# Side-chain chemistry at a minibinder interface with 5-carboxymethyl-2-hydroxymuconate Delta-isomerase

A surface of alanines interspersed with acidic residues poses a chemical problem: a binder must cover nonpolar patches without stranding the neighbouring carboxylates away from water. Such a site, formed by helices and a loop, occurs on 5-carboxymethyl-2-hydroxymuconate Delta-isomerase from Rhodobacterales. All structures and binding effects described here are computed predictions, not measurements.

Target sequence: MPHIVVEYAGLDLPEGLIEALTEAMAAHPEVPETAVKLRAYRADSFRLLSGETAFVNVTLRLMDTRPEVQHMELADAALAVLETHLPGSCALGVETASIPRSSFRKRGGLSEA

Starting 63-residue minibinder: MFSERKRREFERLLEELWYDGGFSESEIIVFMRIFERIERRGDERRYYRLLRLLRRLLRAARQ

Predicted structure:
Amino acid sequence: MPHIVVEYAGLDLPEGLIEALTEAMAAHPEVPETAVKLRAYRADSFRLLSGETAFVNVTLRLMDTRPEVQHMELADAALAVLETHLPGSCALGVETASIPRSSFRKRGGLSEA
Amino acid sequence: MFSERKRREFERLLEELWYDGGFSESEIIVFMRIFERIERRGDERRYYRLLRLLRRLLRAARQ
């Protein structure tokens, strides 16, 4: 299931960004719509050597059973959301993290043997 | 099974995003691929969700 983790500093997240990120994941036909979960964290301290004054980084946490092309599609969709909502002075990044299915447990689908 | 009208509306939104929304070629390609999967499955709910997303992105880009 996709978890979206937003890490940011140097600005407040614009209105609509969180909604657009979740909608971008839910629009993908391989993503269960009700499984999309997002959380955002502001860093207490940060430093950017680039001269940019803010950053937003998105990690898409995806099961390791998803093919690489889906990681790329979801990451590209998430970046498009960030680019349309955030100023050019904000450093942007999107990455995916593969979560091992073998150790993942959840309610409602406790075992995927 | 998807109507040609649905494909044309999707393509029109991508054109607007290309000209007005600052979409790169790679972004156009990724949404084309997502649409093609939706179209192959006849997934009308995902089609309307995708259109809603693209309209949201276009509004955000125009602000």

Substitutions always refer to the binder. Each variant is made from, and compared with, the best design so far, called the parent.

## 1. R45K

The binder's Arg45, in helix 3, forms a salt bridge with target Glu33. Where R45K is made, predicted affinity is preserved. Lysine keeps the bridge, so either cation appears adequate. The parent is retained.

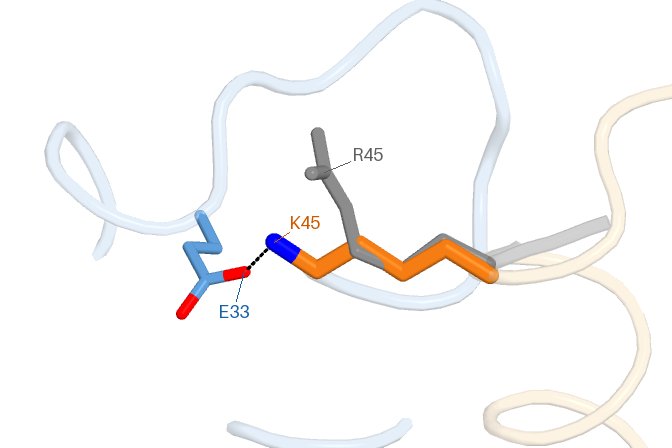
R45K beside target Glu33, with the old side chain gray, the new one orange and target residues blue. Only one of the repeated predictions is pictured each time, with dashes for its possible hydrogen bonds; the text follows the consensus of the predictions, so the two can differ.

## 2. F31D + A60V

The binder's Phe31, in helix 2, covers target Ala77 and Ala80, while Ala60, in helix 3, meets target Thr84 and His85. With F31D + A60V in place, predicted binding falls sharply. No reliable pose emerges, and the pair is discarded. Burying a carboxylate or crowding in a branched side chain could each be responsible.

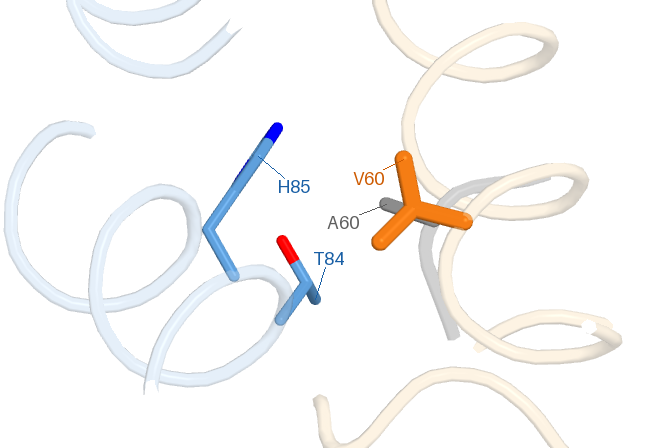
A60V overlaid on the parent's pose, near target Thr84 and His85.

## 3. L57M

Leu57, in binder helix 3, touches target Val81. Assuming the binder acquires L57M, the complex is expected to be more stable. Methionine reaches target Ala80 and Thr84 as well as Val81, although binder Ala60 loses Thr84. The longer, flexible chain probably follows this shallow surface better. This variant becomes the parent.

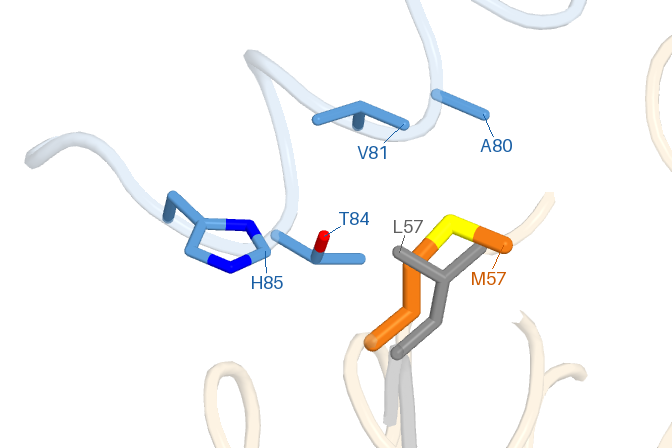
L57M among target Ala80, Val81, Thr84 and His85.

## 4. R46L + R49H

In binder helix 3, Arg46 hydrogen-bonds to the target backbone at Ala26, His28 and Val31, and Arg49 bridges target Glu23 and Glu33. Where R46L + R49H is made, predicted affinity drops steeply. The binder has no dependable placement, and the parent stands. Leucine cannot donate side-chain hydrogen bonds, and histidine is short and mostly neutral; either loss might suffice.

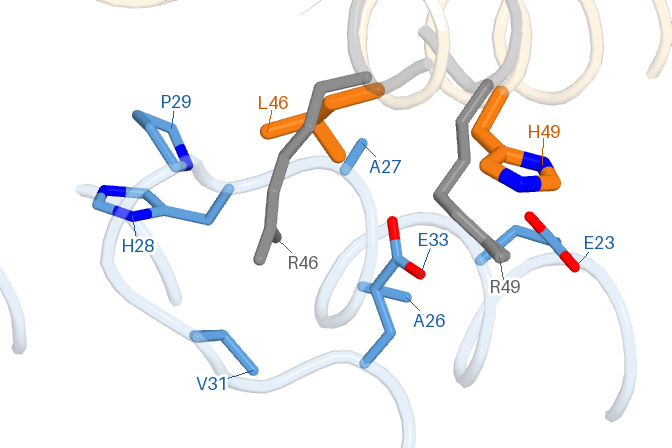
R46L + R49H overlaid on the parent's pose, near target Glu23, Ala26, His28, Val31 and Glu33.

## 5. R37Q + L53F

The binder's Arg37, in helix 2, touches target Pro29 and pairs with Glu73; Leu53, in helix 3, lies against target Ala20, Glu23 and Ala24. With R37Q + L53F in place, modelled binding falls. Glutamine keeps only a hydrogen bond to Glu73, and phenylalanine exchanges Ala20 for target Val81. Lost charge or added bulk may be the cause, and neither substitution is kept.

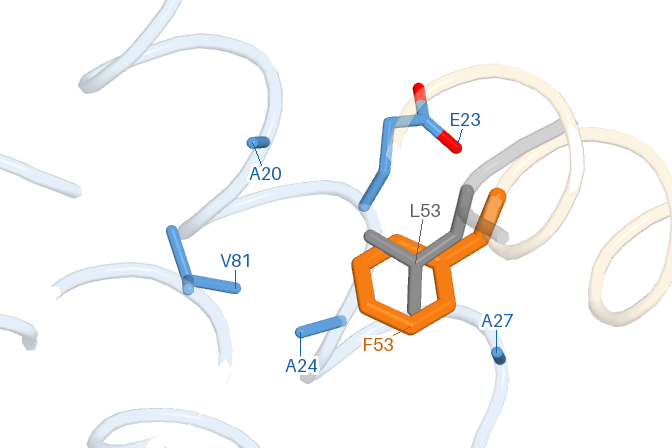
L53F among target Ala20, Glu23, Ala24 and Val81.

## 6. F31V

The binder's Phe31 spans target Ala77 and Ala80. Assuming the binder acquires F31V, the complex is predicted to be much less stable. Valine makes no persistent contact, suggesting that this position needs reach as well as nonpolar character. Phenylalanine stays.

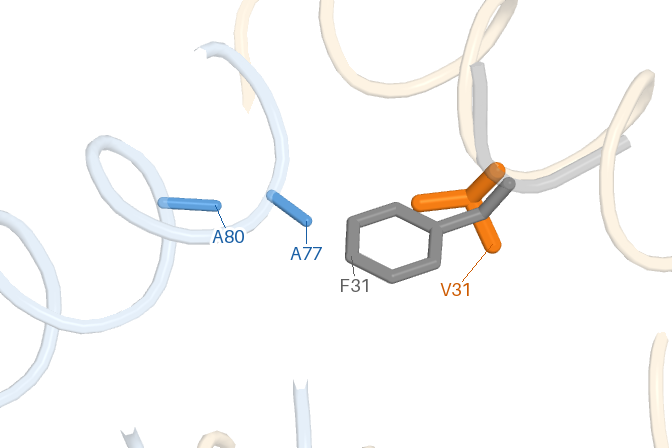
F31V opposite target Ala77 and Ala80.

## 7. R56M

Arg56, in binder helix 3, only grazes target Glu19, Glu23 and His85. Where R56M is made, predicted affinity climbs. Methionine rests against target Glu19 and Ala20, and binder Arg52 gains a salt bridge to Glu19. Nonpolar contact seems to be worth more here than a loosely engaged charge. This variant becomes the parent.

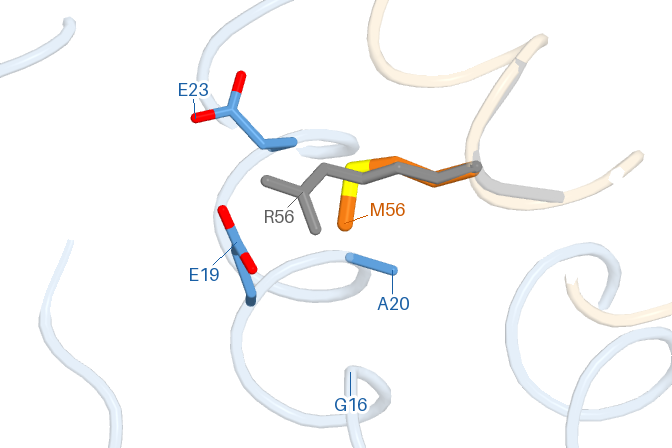
R56M near target Gly16, Glu19, Ala20 and Glu23.

## 8. R49E

The binder's Arg49 lies across target Ala26 and Ala27 while bridging Glu23 and Glu33. With R49E in place, predicted binding collapses. No credible pose remains, plausibly because a carboxylate between these glutamates turns attraction into repulsion. The substitution is dropped.

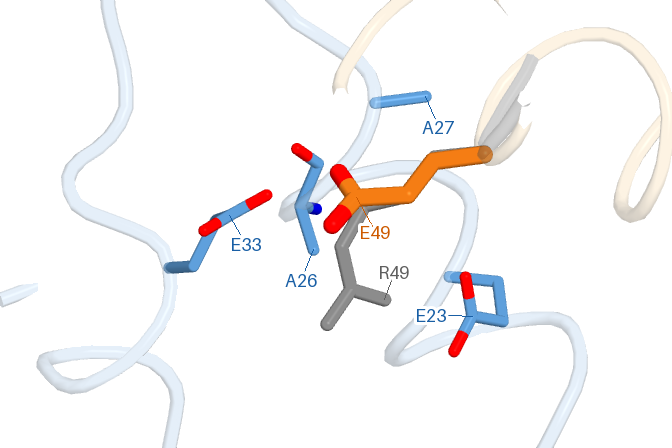
R49E overlaid on the parent's pose, near target Glu23, Ala26, Ala27 and Glu33.

## 9. R46F + L53W

The binder's Arg46 bonds to the target backbone and pairs with Glu33, while Leu53 contacts target Glu23 and Ala24. Assuming the binder acquires R46F + L53W, the modelled complex is far less stable. Its arrangement is uncertain, and the parent is kept. Lost hydrogen bonds and oversized rings are both possible explanations.

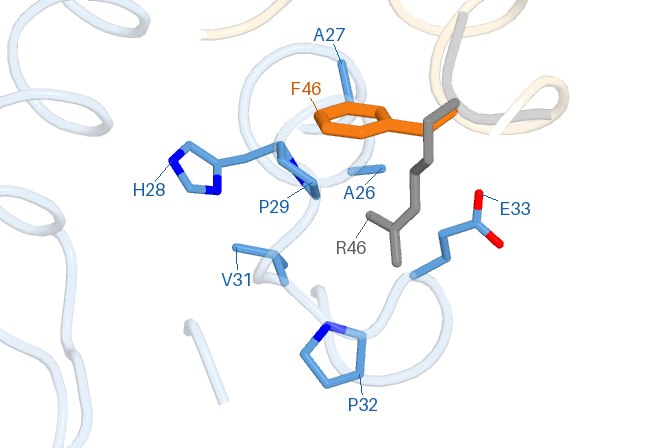
R46F overlaid on the parent's pose, near target Ala26, His28, Pro29, Val31 and Glu33.

## 10. R49K

The binder's Arg49 pairs with target Glu23 and Glu33. Where R49K is made, computed affinity is essentially unchanged. Lysine gives up Glu23 but keeps the Glu33 bridge and the contacts with target Ala26 and Ala27. A cation on a long aliphatic stem apparently suffices. The parent keeps arginine.

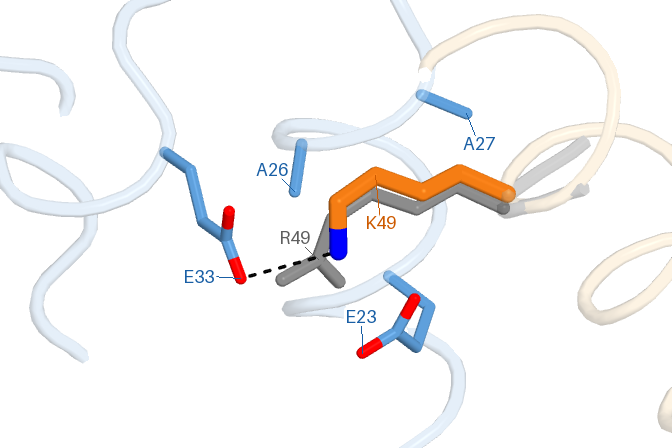
R49K beside target Glu23, Ala26, Ala27 and Glu33.

## 11. R49F

Besides forming salt bridges, the binder's Arg49 covers target Ala26 and Ala27. With R49F in place, predicted binding falls greatly. No trustworthy pose is found. A ring might cover the alanines but cannot compensate the flanking carboxylates, which again points to a need for positive charge. The variant is set aside.

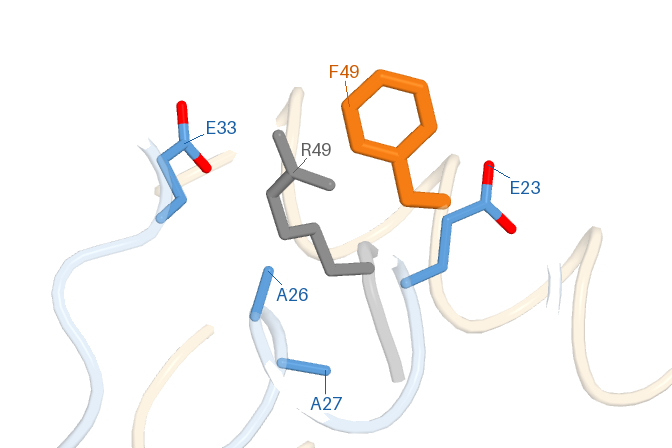
R49F overlaid on the parent's pose, near target Glu23, Ala26, Ala27 and Glu33.

## 12. F23D

Phe23, in a binder loop, rests on target Ala80. Assuming the binder acquires F23D, the complex is expected to be less stable. Aspartate loses that contact and sits near target Glu83, probably adding repulsion to the loss of nonpolar cover. Phenylalanine is retained.

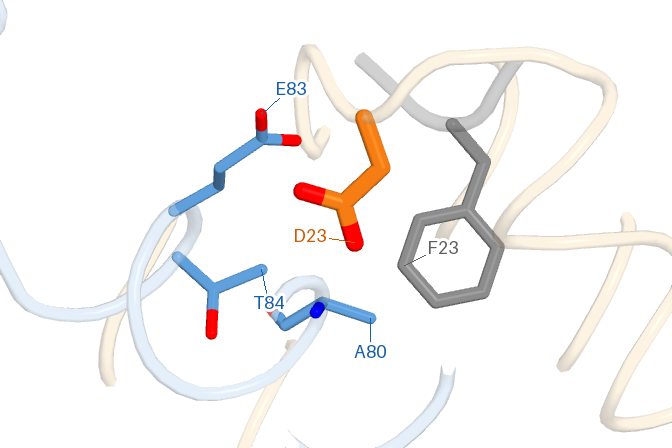
F23D near target Ala80, Glu83 and Thr84.

## 13. E27Q

Glu27, in binder helix 2, touches target Ala80 and lies close to the like charge of Glu83. Where E27Q is made, predicted affinity holds steady. Glutamine keeps Ala80 and hydrogen-bonds to Glu83, so relieving this repulsion seems to be worth little by itself. The parent is unchanged.

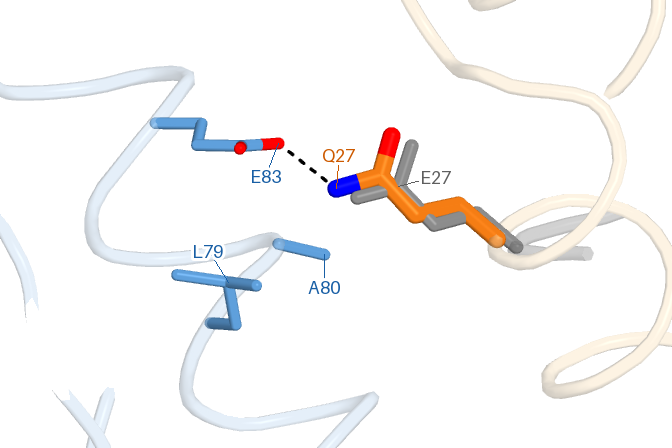
E27Q near target Leu79, Ala80 and Glu83.

## 14. R45K + L53F

The binder's Arg45 pairs with target Glu33, and Leu53 meets target Glu23 and Ala24. With R45K + L53F in place, modelled binding falls sharply. Lysine keeps its bridge and phenylalanine adds target Val81, but binder Arg46 loses Glu33 and Ala61 loses a backbone hydrogen bond to target Thr84. Since R45K was neutral in an earlier parent, suspicion falls on the ring, which may displace helix 3. Neither substitution is kept.

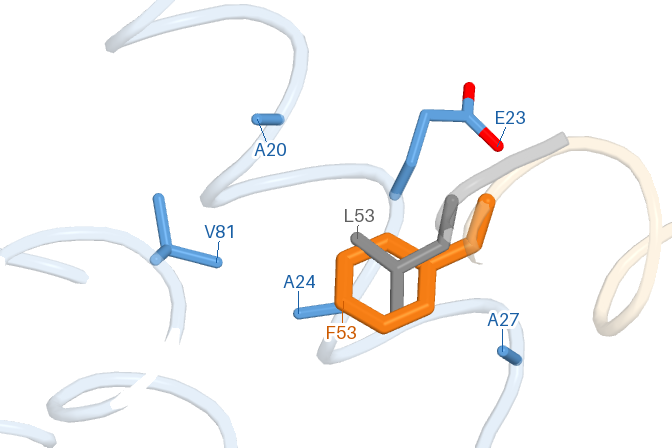
L53F beside target Ala20, Glu23, Ala24, Ala27 and Val81.

## 15. E27L + R46K

The binder's Glu27 touches target Ala80 near Glu83, while Arg46 bonds to the target backbone and pairs with Glu33. Assuming the binder acquires E27L + R46K, the complex is predicted to be more stable. Leucine contacts target Asp76 and Ala80, although binder Phe31 loses Ala80. Lysine keeps the backbone bonds at Ala26, His28 and Val31, trading Glu33 for contact with target Ala27 and His28. Either side chain may fit better, and their contributions cannot be separated. This variant becomes the parent.

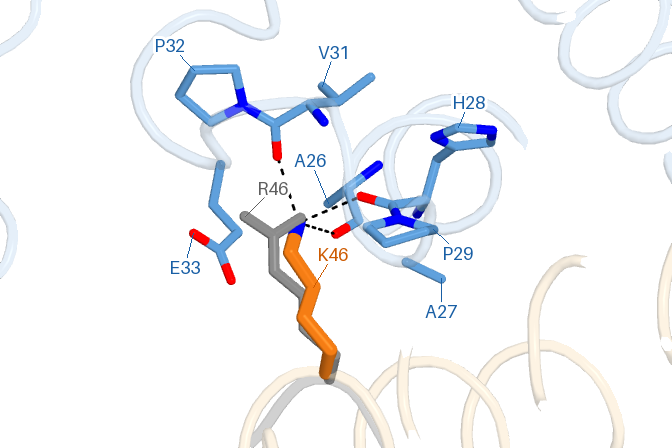
R46K beside target Ala26, Ala27, His28, Pro29, Val31 and Glu33.

## 16. A60D

The binder's Ala60 sits against target His85. Where A60D is made, predicted affinity drops markedly. Aspartate keeps that contact and adds a hydrogen bond to His85, so the contacts do not explain the result. The cost of partly burying a charge is one possibility. Alanine stays.

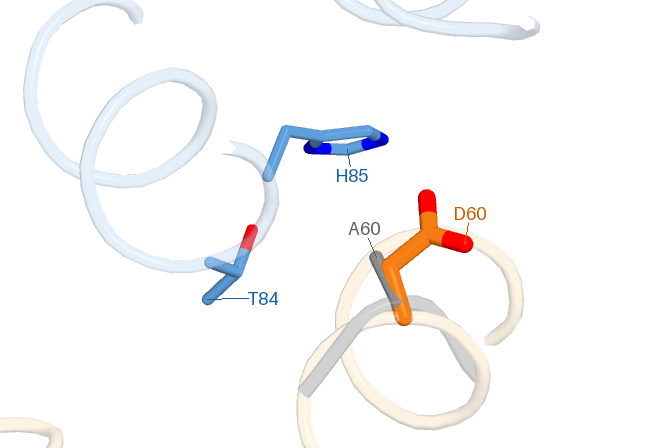
A60D beside target Thr84 and His85.

## 17. R59E

Arg59, in binder helix 3, has no lasting contact with the target. With R59E in place, computed binding stays level. Glutamate makes none either, which probably explains why charge reversal is tolerated. The parent is retained.

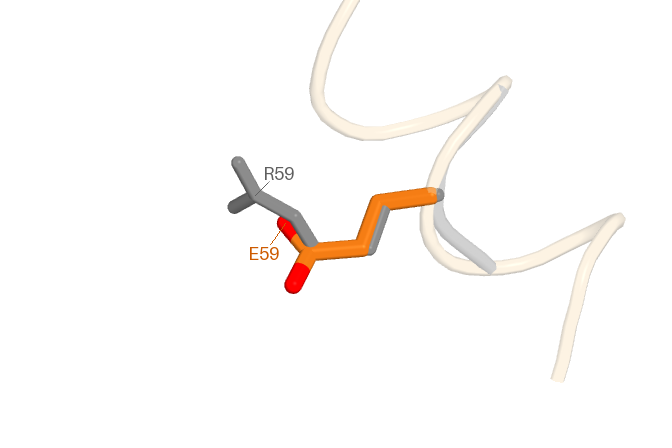
R59E, with no target residue close enough to be drawn.

## 18. R37F

The binder's Arg37 touches target Pro29 and pairs with Glu73. Assuming the binder acquires R37F, the complex is expected to be far less stable. Phenylalanine meets target Pro29 and Glu30 but forfeits the salt bridge, and nonpolar contact apparently cannot replace charge in these acidic surroundings. Arginine stays.

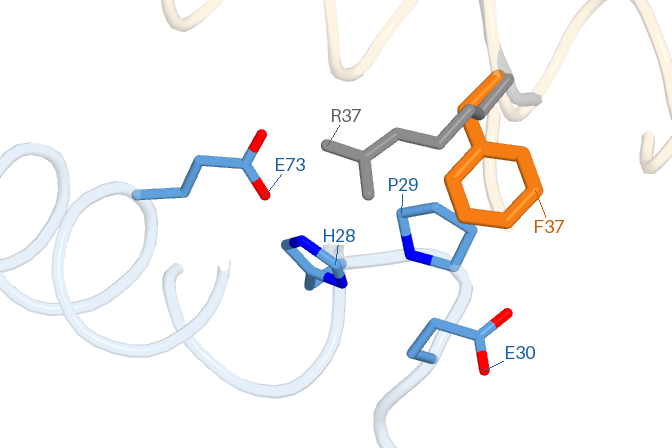
R37F near target His28, Pro29, Glu30 and Glu73.

## 19. E44Q

Glu44, in binder helix 3, does not consistently touch the target. Where E44Q is made, predicted affinity is preserved. Glutamine is equally unengaged, so this charge seems to matter little. The substitution is not carried forward.

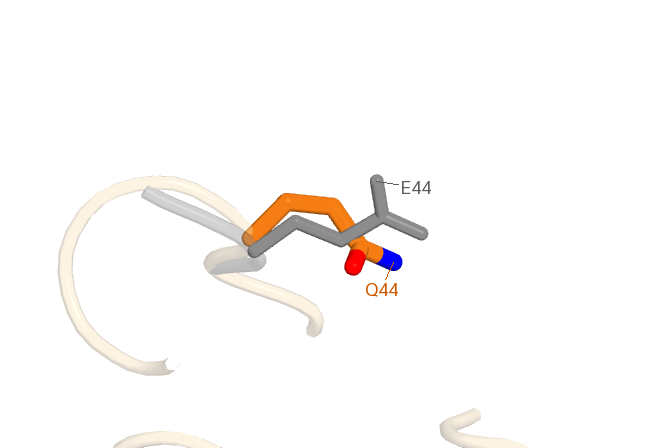
E44Q, with no target residue near enough to be shown.

## What the target asks of a binder

The best design carries E27L + R46K + R56M + L57M. Its interface is modelled with confidence, and its predicted binding is far better than that of the starting design.

Final sequence: MFSERKRREFERLLEELWYDGGFSESLIIVFMRIFERIERRGDERKYYRLLRLLRMMLRAARQ

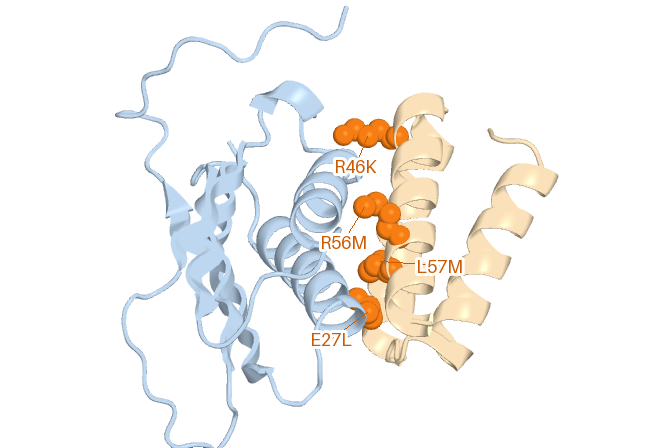
The final complex, with the target pale blue, the binder pale orange and side chains that differ from the start as orange spheres.

Against the target's acidic residues, the predictions favor long cations: arginine at binder position 37 for Glu73, and arginine or lysine at 45 and 49 for Glu33. Binder position 46 appears to need a similar side chain to donate hydrogen bonds to the target backbone at Ala26, His28 and Val31, although it was only varied alongside other positions.

On the target's helical faces, they favor nonpolar side chains of suitable reach. These are phenylalanine at binder positions 23 and 31 over Ala80 and Ala77, methionine at 56 against Glu19 and Ala20, and methionine at 57 across Ala80, Val81 and Thr84. Leucine at 27 and 53 and alanine at 60 complete this surface, though the benefit of Leu27 is not isolated.

The predictions disfavor carboxylates at binder positions 23, 49 and 60, aromatic replacements for the cations at 37 and 49, a short side chain at 31 and, less certainly, aromatic bulk at 53. Charge changes at 44 and 59, which do not engage the target, make little predicted difference.